# Fitting a minibinder to an ECF sigma factor

How does a small protein cover a surface that is both greasy and charged? Our target is an RNA polymerase sigma-70 factor of the ECF subfamily from Bacteroidia, possibly just one domain of it. The site is mostly helical, with aromatic and aliphatic side chains lying among lysines, asparagines and an arginine.

Here is the target: MTTMQFNDRLLGLQDKLLYFALSLTANDEDARDLLQETILKALTYRKQFTANTNFKAWVFTIMKNTFINNYRRNQKTRNTFDGNEDAAGGL

And here is our 86-residue starting binder: GPKEVVEAFLEEMKEFIEILKQSKAGVGKPPPHSEELKEALKEIAAGGLVKRIKATGVEVPEELIEKAKEEYKKLFREIKEIGENQ

This is the structural model for those sequences.
Amino acid sequence: MTTMQFNDRLLGLQDKLLYFALSLTANDEDARDLLQETILKALTYRKQFTANTNFKAWVFTIMKNTFINNYRRNQKTRNTFDGNEDAAGGL
Amino acid sequence: GPKEVVEAFLEEMKEFIEILKQSKAGVGKPPPHSEELKEALKEIAAGGLVKRIKATGVEVPEELIEKAKEEYKKLFREIKEIGENQ
């Protein structure tokens, strides 16, 4: 797959990827951030995509993995920053 | 109508699950996550469904919303199992 073909296929998925991001994040702003990060990762890891395999599934898997990793990071930050740990430990 | 709106979103999620099942390569597979995280993700996804239904402007009866949330949680469980074990 040429670089132009890869980029065209990726851009062609943007609407479906946005709907998938919305189904994962439940938040318009977070969904747009997830979409942008997914596209960046797909471009960054383009050489890891195996030709003649399901391109759509590959990109959707990147988004799902990115969401899970971001969610775990955000939960840790929210628990520490929002004082969840303070409430459990200090009050 | 309201039933068709709910079914359209459920069909969309089924499509996403089938796409993910066809994955033959992974990038950045996350480590296993706790049962608490798994439950939180399921509740967030159900909340997202409700927000998307409300964004259409179609009034949907509460019973239909609750039924859709339960079906969506079932489907969403399949997505996170795919990402964790595949």

All the structures and binding effects that follow are computed, not measured. Each trial makes one change to the parent, meaning the best design so far.

## Trial 1: F76M

If F76M is tested, it is predicted to come out far behind the parent. F76, in binder helix 3, rests against target L24, and with methionine there is no reliable model of the complex. A flexible chain may be a poor substitute for a broad, rigid ring.

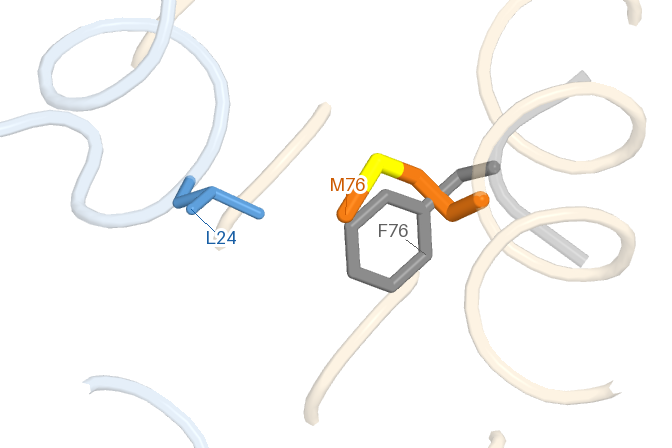
F76M beside target L24, with the old side chain gray, the new one orange and the target's residues blue. Only one of the repeated predictions is pictured each time, with dashes for its possible hydrogen bonds; some don't hold up in repeat predictions, and the text doesn't count them.

## Trial 2: L37M

The L37M variant looks, by prediction, like neither a better nor a worse binder than the parent. In helix 2, leucine touches target Y71 and R72. Methionine keeps only R72, and binder A40 also leaves Y71. That packing seems dispensable, but with no gain, the parent stays.

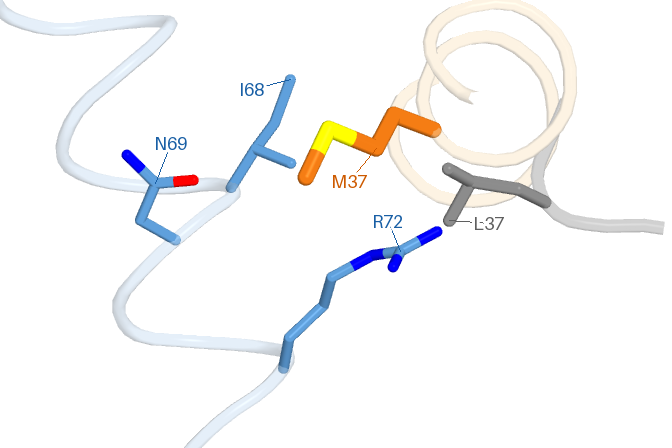
L37M with target I68, N69 and R72.

## Trial 3: I19A

For I19A, the prediction is a large loss of affinity. I19 reaches from helix 1 to target K56, A57 and F60, whereas the alanine variant cannot be placed with confidence. A lone methyl group probably leaves too much of that space empty.

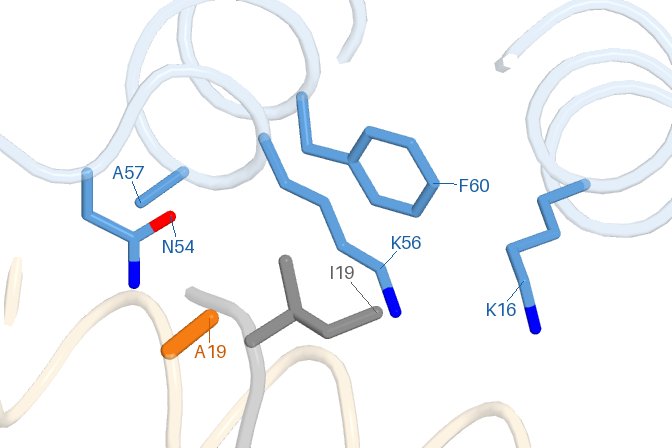
I19A with target K16, N54, K56, A57 and F60.

## Trial 4: E12D

Put E12D to the test, and we expect it to fall far behind the parent. E12, in helix 1, lies against target Y19, and aspartate yields no convincing bound structure. The charge is unchanged, so the cause may be aspartate's shorter reach or its poorer fit in a helix.

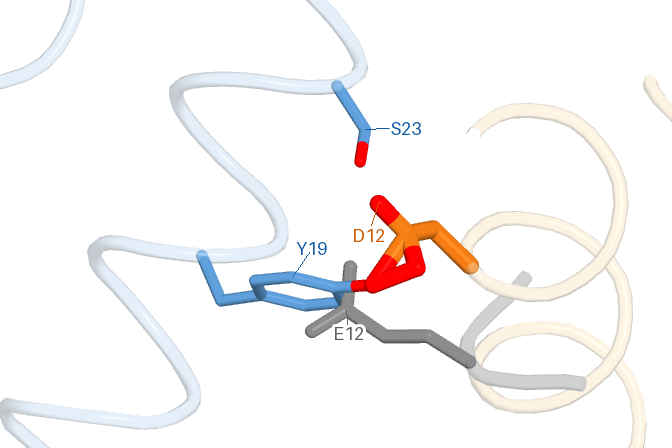
E12D with target Y19 and S23.

## Trial 5: G26E

As modelled, G26E binds about as well as the parent. This loop glycine only grazes target T61, and glutamate finds no lasting partner. The added charge seems to go unused, and we keep glycine.

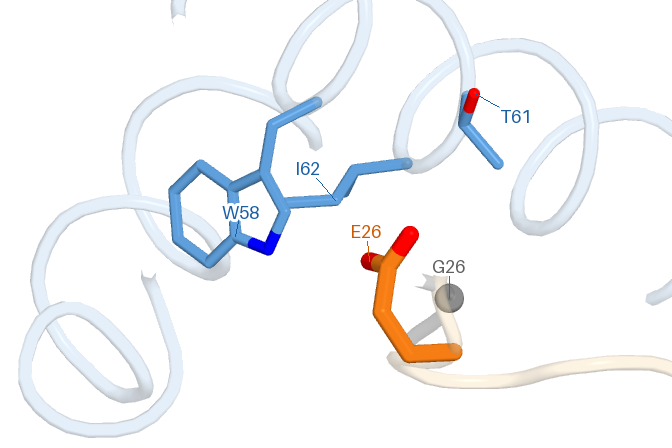
G26E with target W58, T61 and I62.

## Trial 6: M13A

M13A leaves predicted affinity about where it was. M13, in helix 1, brushes target S23, while alanine makes no steady contact. Binder Q22 also loses target N54, and binder F76 loses target L24, which hints that F76 matters for more than that one contact. The parent stands.

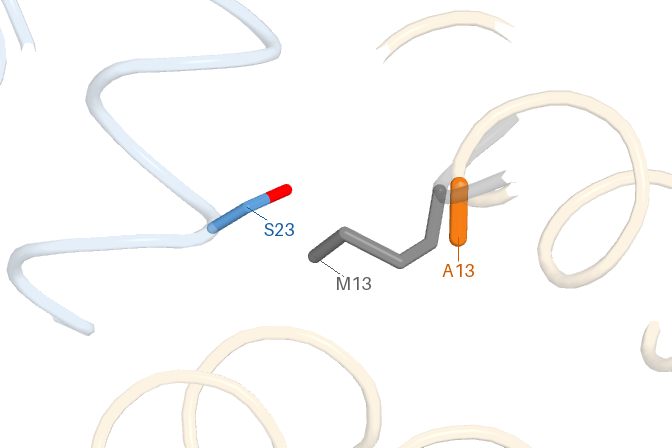
M13A beside target S23.

## Trial 7: Y72D

If we try Y72D, it is expected to trail the parent by a wide margin. Y72, in helix 3, hydrogen-bonds to the backbone of target S23, and with aspartate the binder's placement becomes uncertain. The lost bond, the lost ring or the new charge could each be responsible.

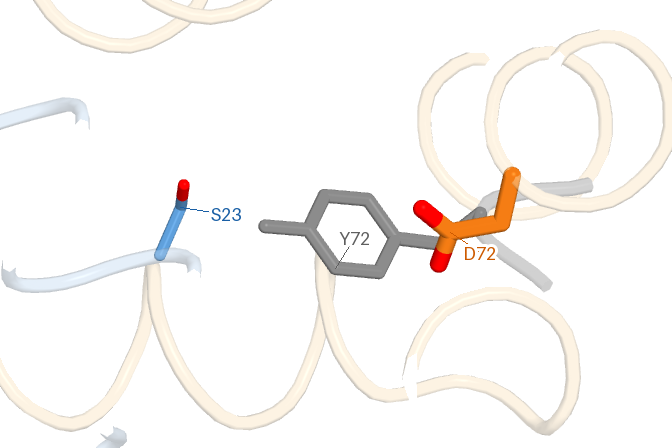
Y72D beside target S23.

## Trial 8: H33L

The H33L variant looks like a better binder than the parent in the calculations. The loop histidine lies against target I68 and R72, and leucine keeps just I68. Elsewhere, binder F16 gains target S23, and binder A40 loses target Y71. A fully nonpolar side chain plausibly suits the target's isoleucine better. We carry H33L forward.

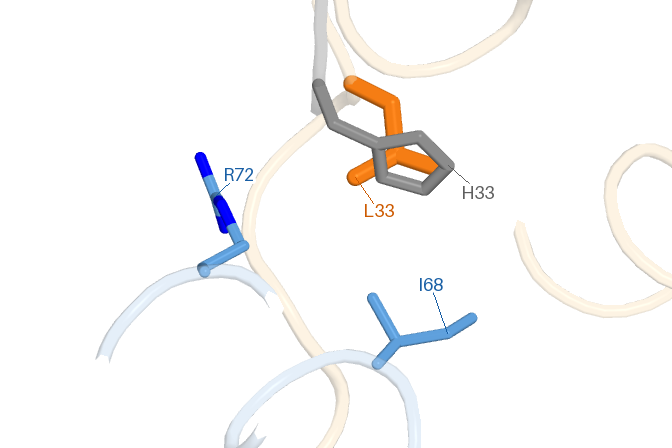
H33L with target I68 and R72.

## Trial 9: P30A

P30A brings a predicted loss of affinity. The loop proline sits against target N65 and I68, but alanine reaches only I68. Proline's ring also restricts the backbone, so it may help hold the loop in shape. We keep it.

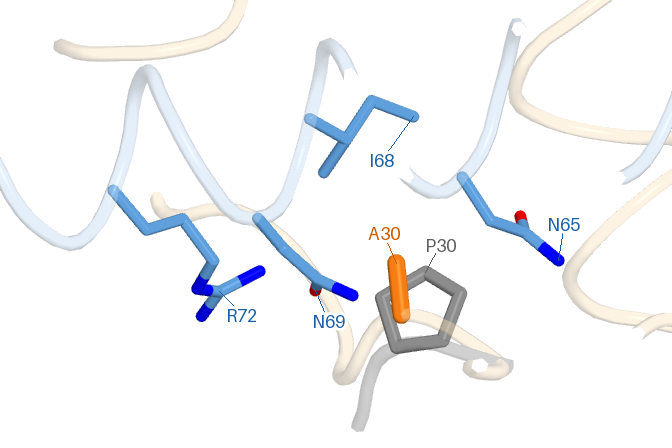
P30A with target N65, I68, N69 and R72.

## Trial 10: L37E

Tested against the parent, L37E is predicted to come out ahead. Glutamate retains the contact from helix 2 to target Y71 and turns simple packing against target R72 into a salt bridge. Binder L20 gains target F20, while binder I44 leaves Y71. Since uncharged methionine made little difference here, the charge pairing is a likely explanation. L37E joins H33L in the parent.

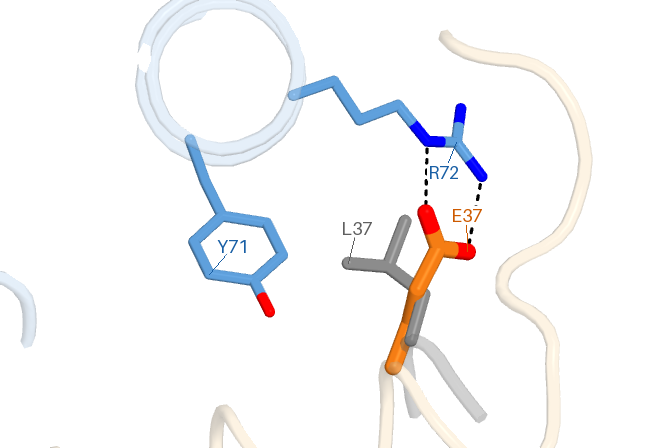
L37E with target Y71 and R72.

## Trial 11: R52Q

The modelled R52Q variant looks like a worse binder than the parent. Both side chains touch target L22 from helix 2. Binder M13 and I44 pick up target S23 and Y71 respectively, while binder L20 loses target K64. These contacts don't clearly explain the decline. Arginine stays.

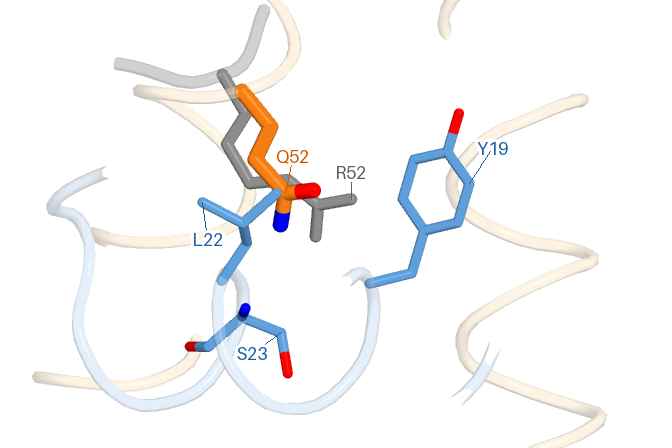
R52Q with target Y19, L22 and S23.

## Trial 12: K80L

For K80L, we get a large predicted gain in affinity. The lysine in helix 3 has no stable partner on the target. Leucine settles against target I68 and makes a backbone hydrogen bond with target K64.

Its neighbours respond too. Binder F76 gains target F67, binder I79 trades packing for a backbone hydrogen bond with K64, and binder Y72 regains its bond to the backbone of target S23. Swapping a positive charge for a nonpolar group near a target lysine may let the whole helix seat better. We carry K80L forward.

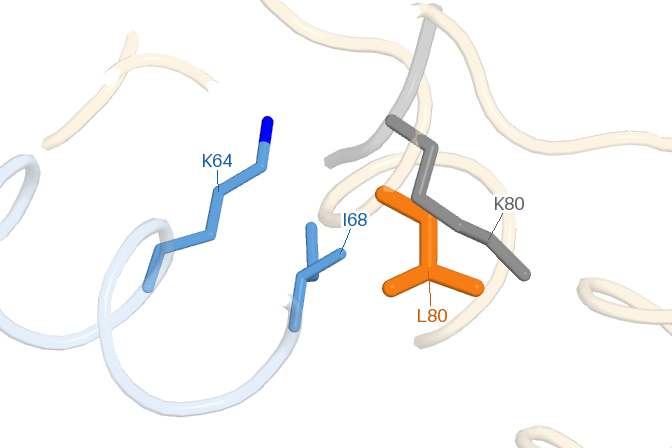
K80L with target K64 and I68.

## Trial 13: I79L

If I79L is tested, we expect it to finish level with the parent. Leucine preserves this helix 3 position's backbone bond with target K64 and adds packing against target F20 and K64. But binder L80 loses target I68, so the effects may cancel. We stay with isoleucine.

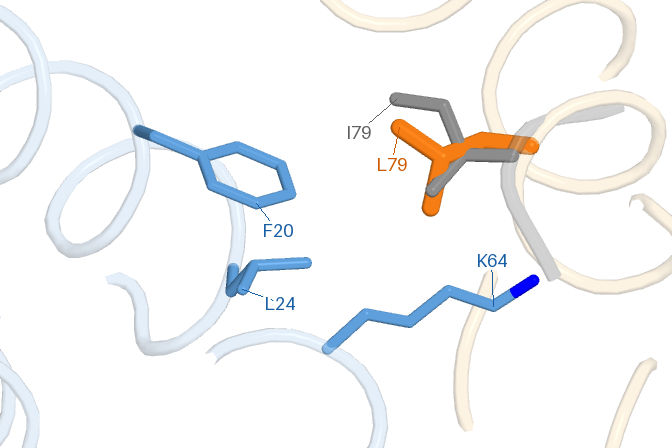
I79L with target F20, L24 and K64.

## Trial 14: K51V

In computed binding, K51V looks no better and no worse than the parent. K51, in helix 2, hydrogen-bonds to the backbone of target A26, which valine scarcely reaches. The bond appears to be worth little, perhaps because water can replace it. The change is not kept.

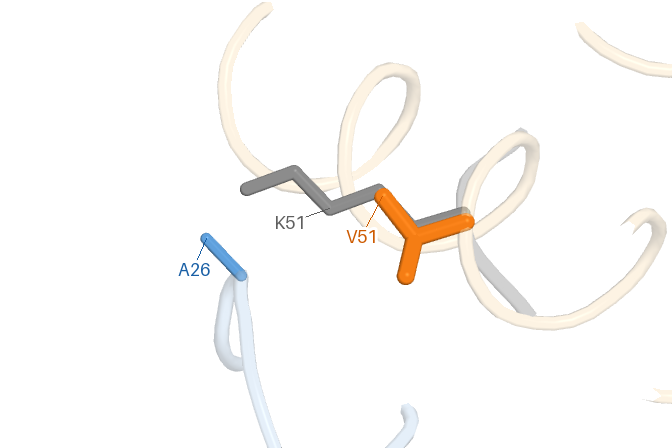
K51V beside target A26.

## Trial 15: E15H

E15H gives roughly the parent's predicted affinity. E15, in helix 1, forms a salt bridge with target K16, and histidine makes only glancing contact. Apparently not every charge pair contributes much. Glutamate remains.

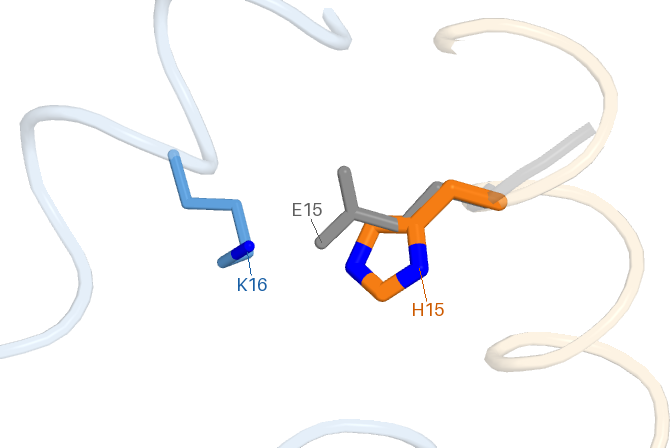
E15H beside target K16.

## Trial 16: G28S

Set against the parent, G28S is predicted to come out even. This loop position's backbone hydrogen bond moves from target N69 to N65. Binder V27 exchanges target Y45 and I62 for T61, and binder S23 loses target A57. The loop seems to rearrange without net benefit, so we keep glycine.

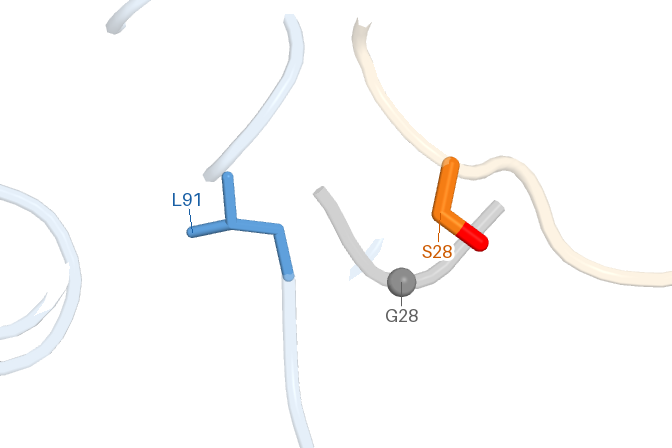
G28S with target L91.

## What this target wants from a binder

The best design overall carries H33L, L37E and K80L. Its interface is modelled with confidence, and it is predicted to bind far better than the start.

Here is its sequence: GPKEVVEAFLEEMKEFIEILKQSKAGVGKPPPLSEEEKEALKEIAAGGLVKRIKATGVEVPEELIEKAKEEYKKLFREILEIGENQ

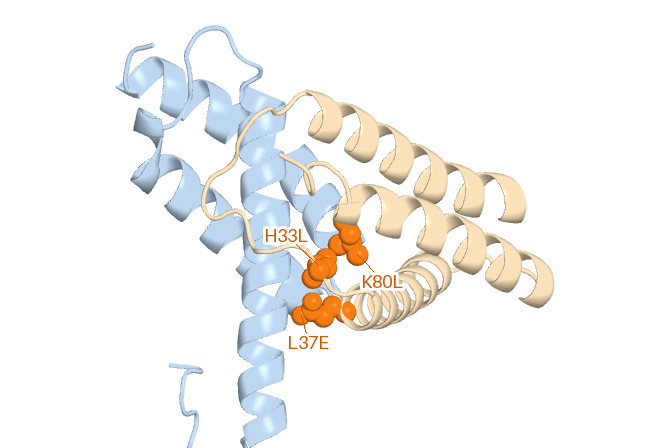
The whole final complex, with the target pale blue, the binder pale orange and the side chains changed by H33L, L37E and K80L as orange spheres.

So what do the predictions favor? First, substantial nonpolar side chains. In helix 1, binder I19 covers target A57 and F60, flanked by binder F16 and L20, which were never varied. Helix 3 is best served by aromatic Y72 and F76, facing target S23, L24 and F67. Around target I68, the preference is for binder P30 and leucines at 33 and 80.

Second, charge in particular places. The predictions favor glutamate at binder position 37, opposite target R72. They also favor keeping binder R52 and E12, although E12 is not among the final design's steady contacts. The polar contacts of binder E15 and K51 appear optional.

Finally, the predictions warn against trimming binder I19 or P30 to alanine, putting aspartate at 12 or 72, methionine at 76 or glutamine at 52, and leaving an unpartnered lysine at 80, where a leucine can reach the target.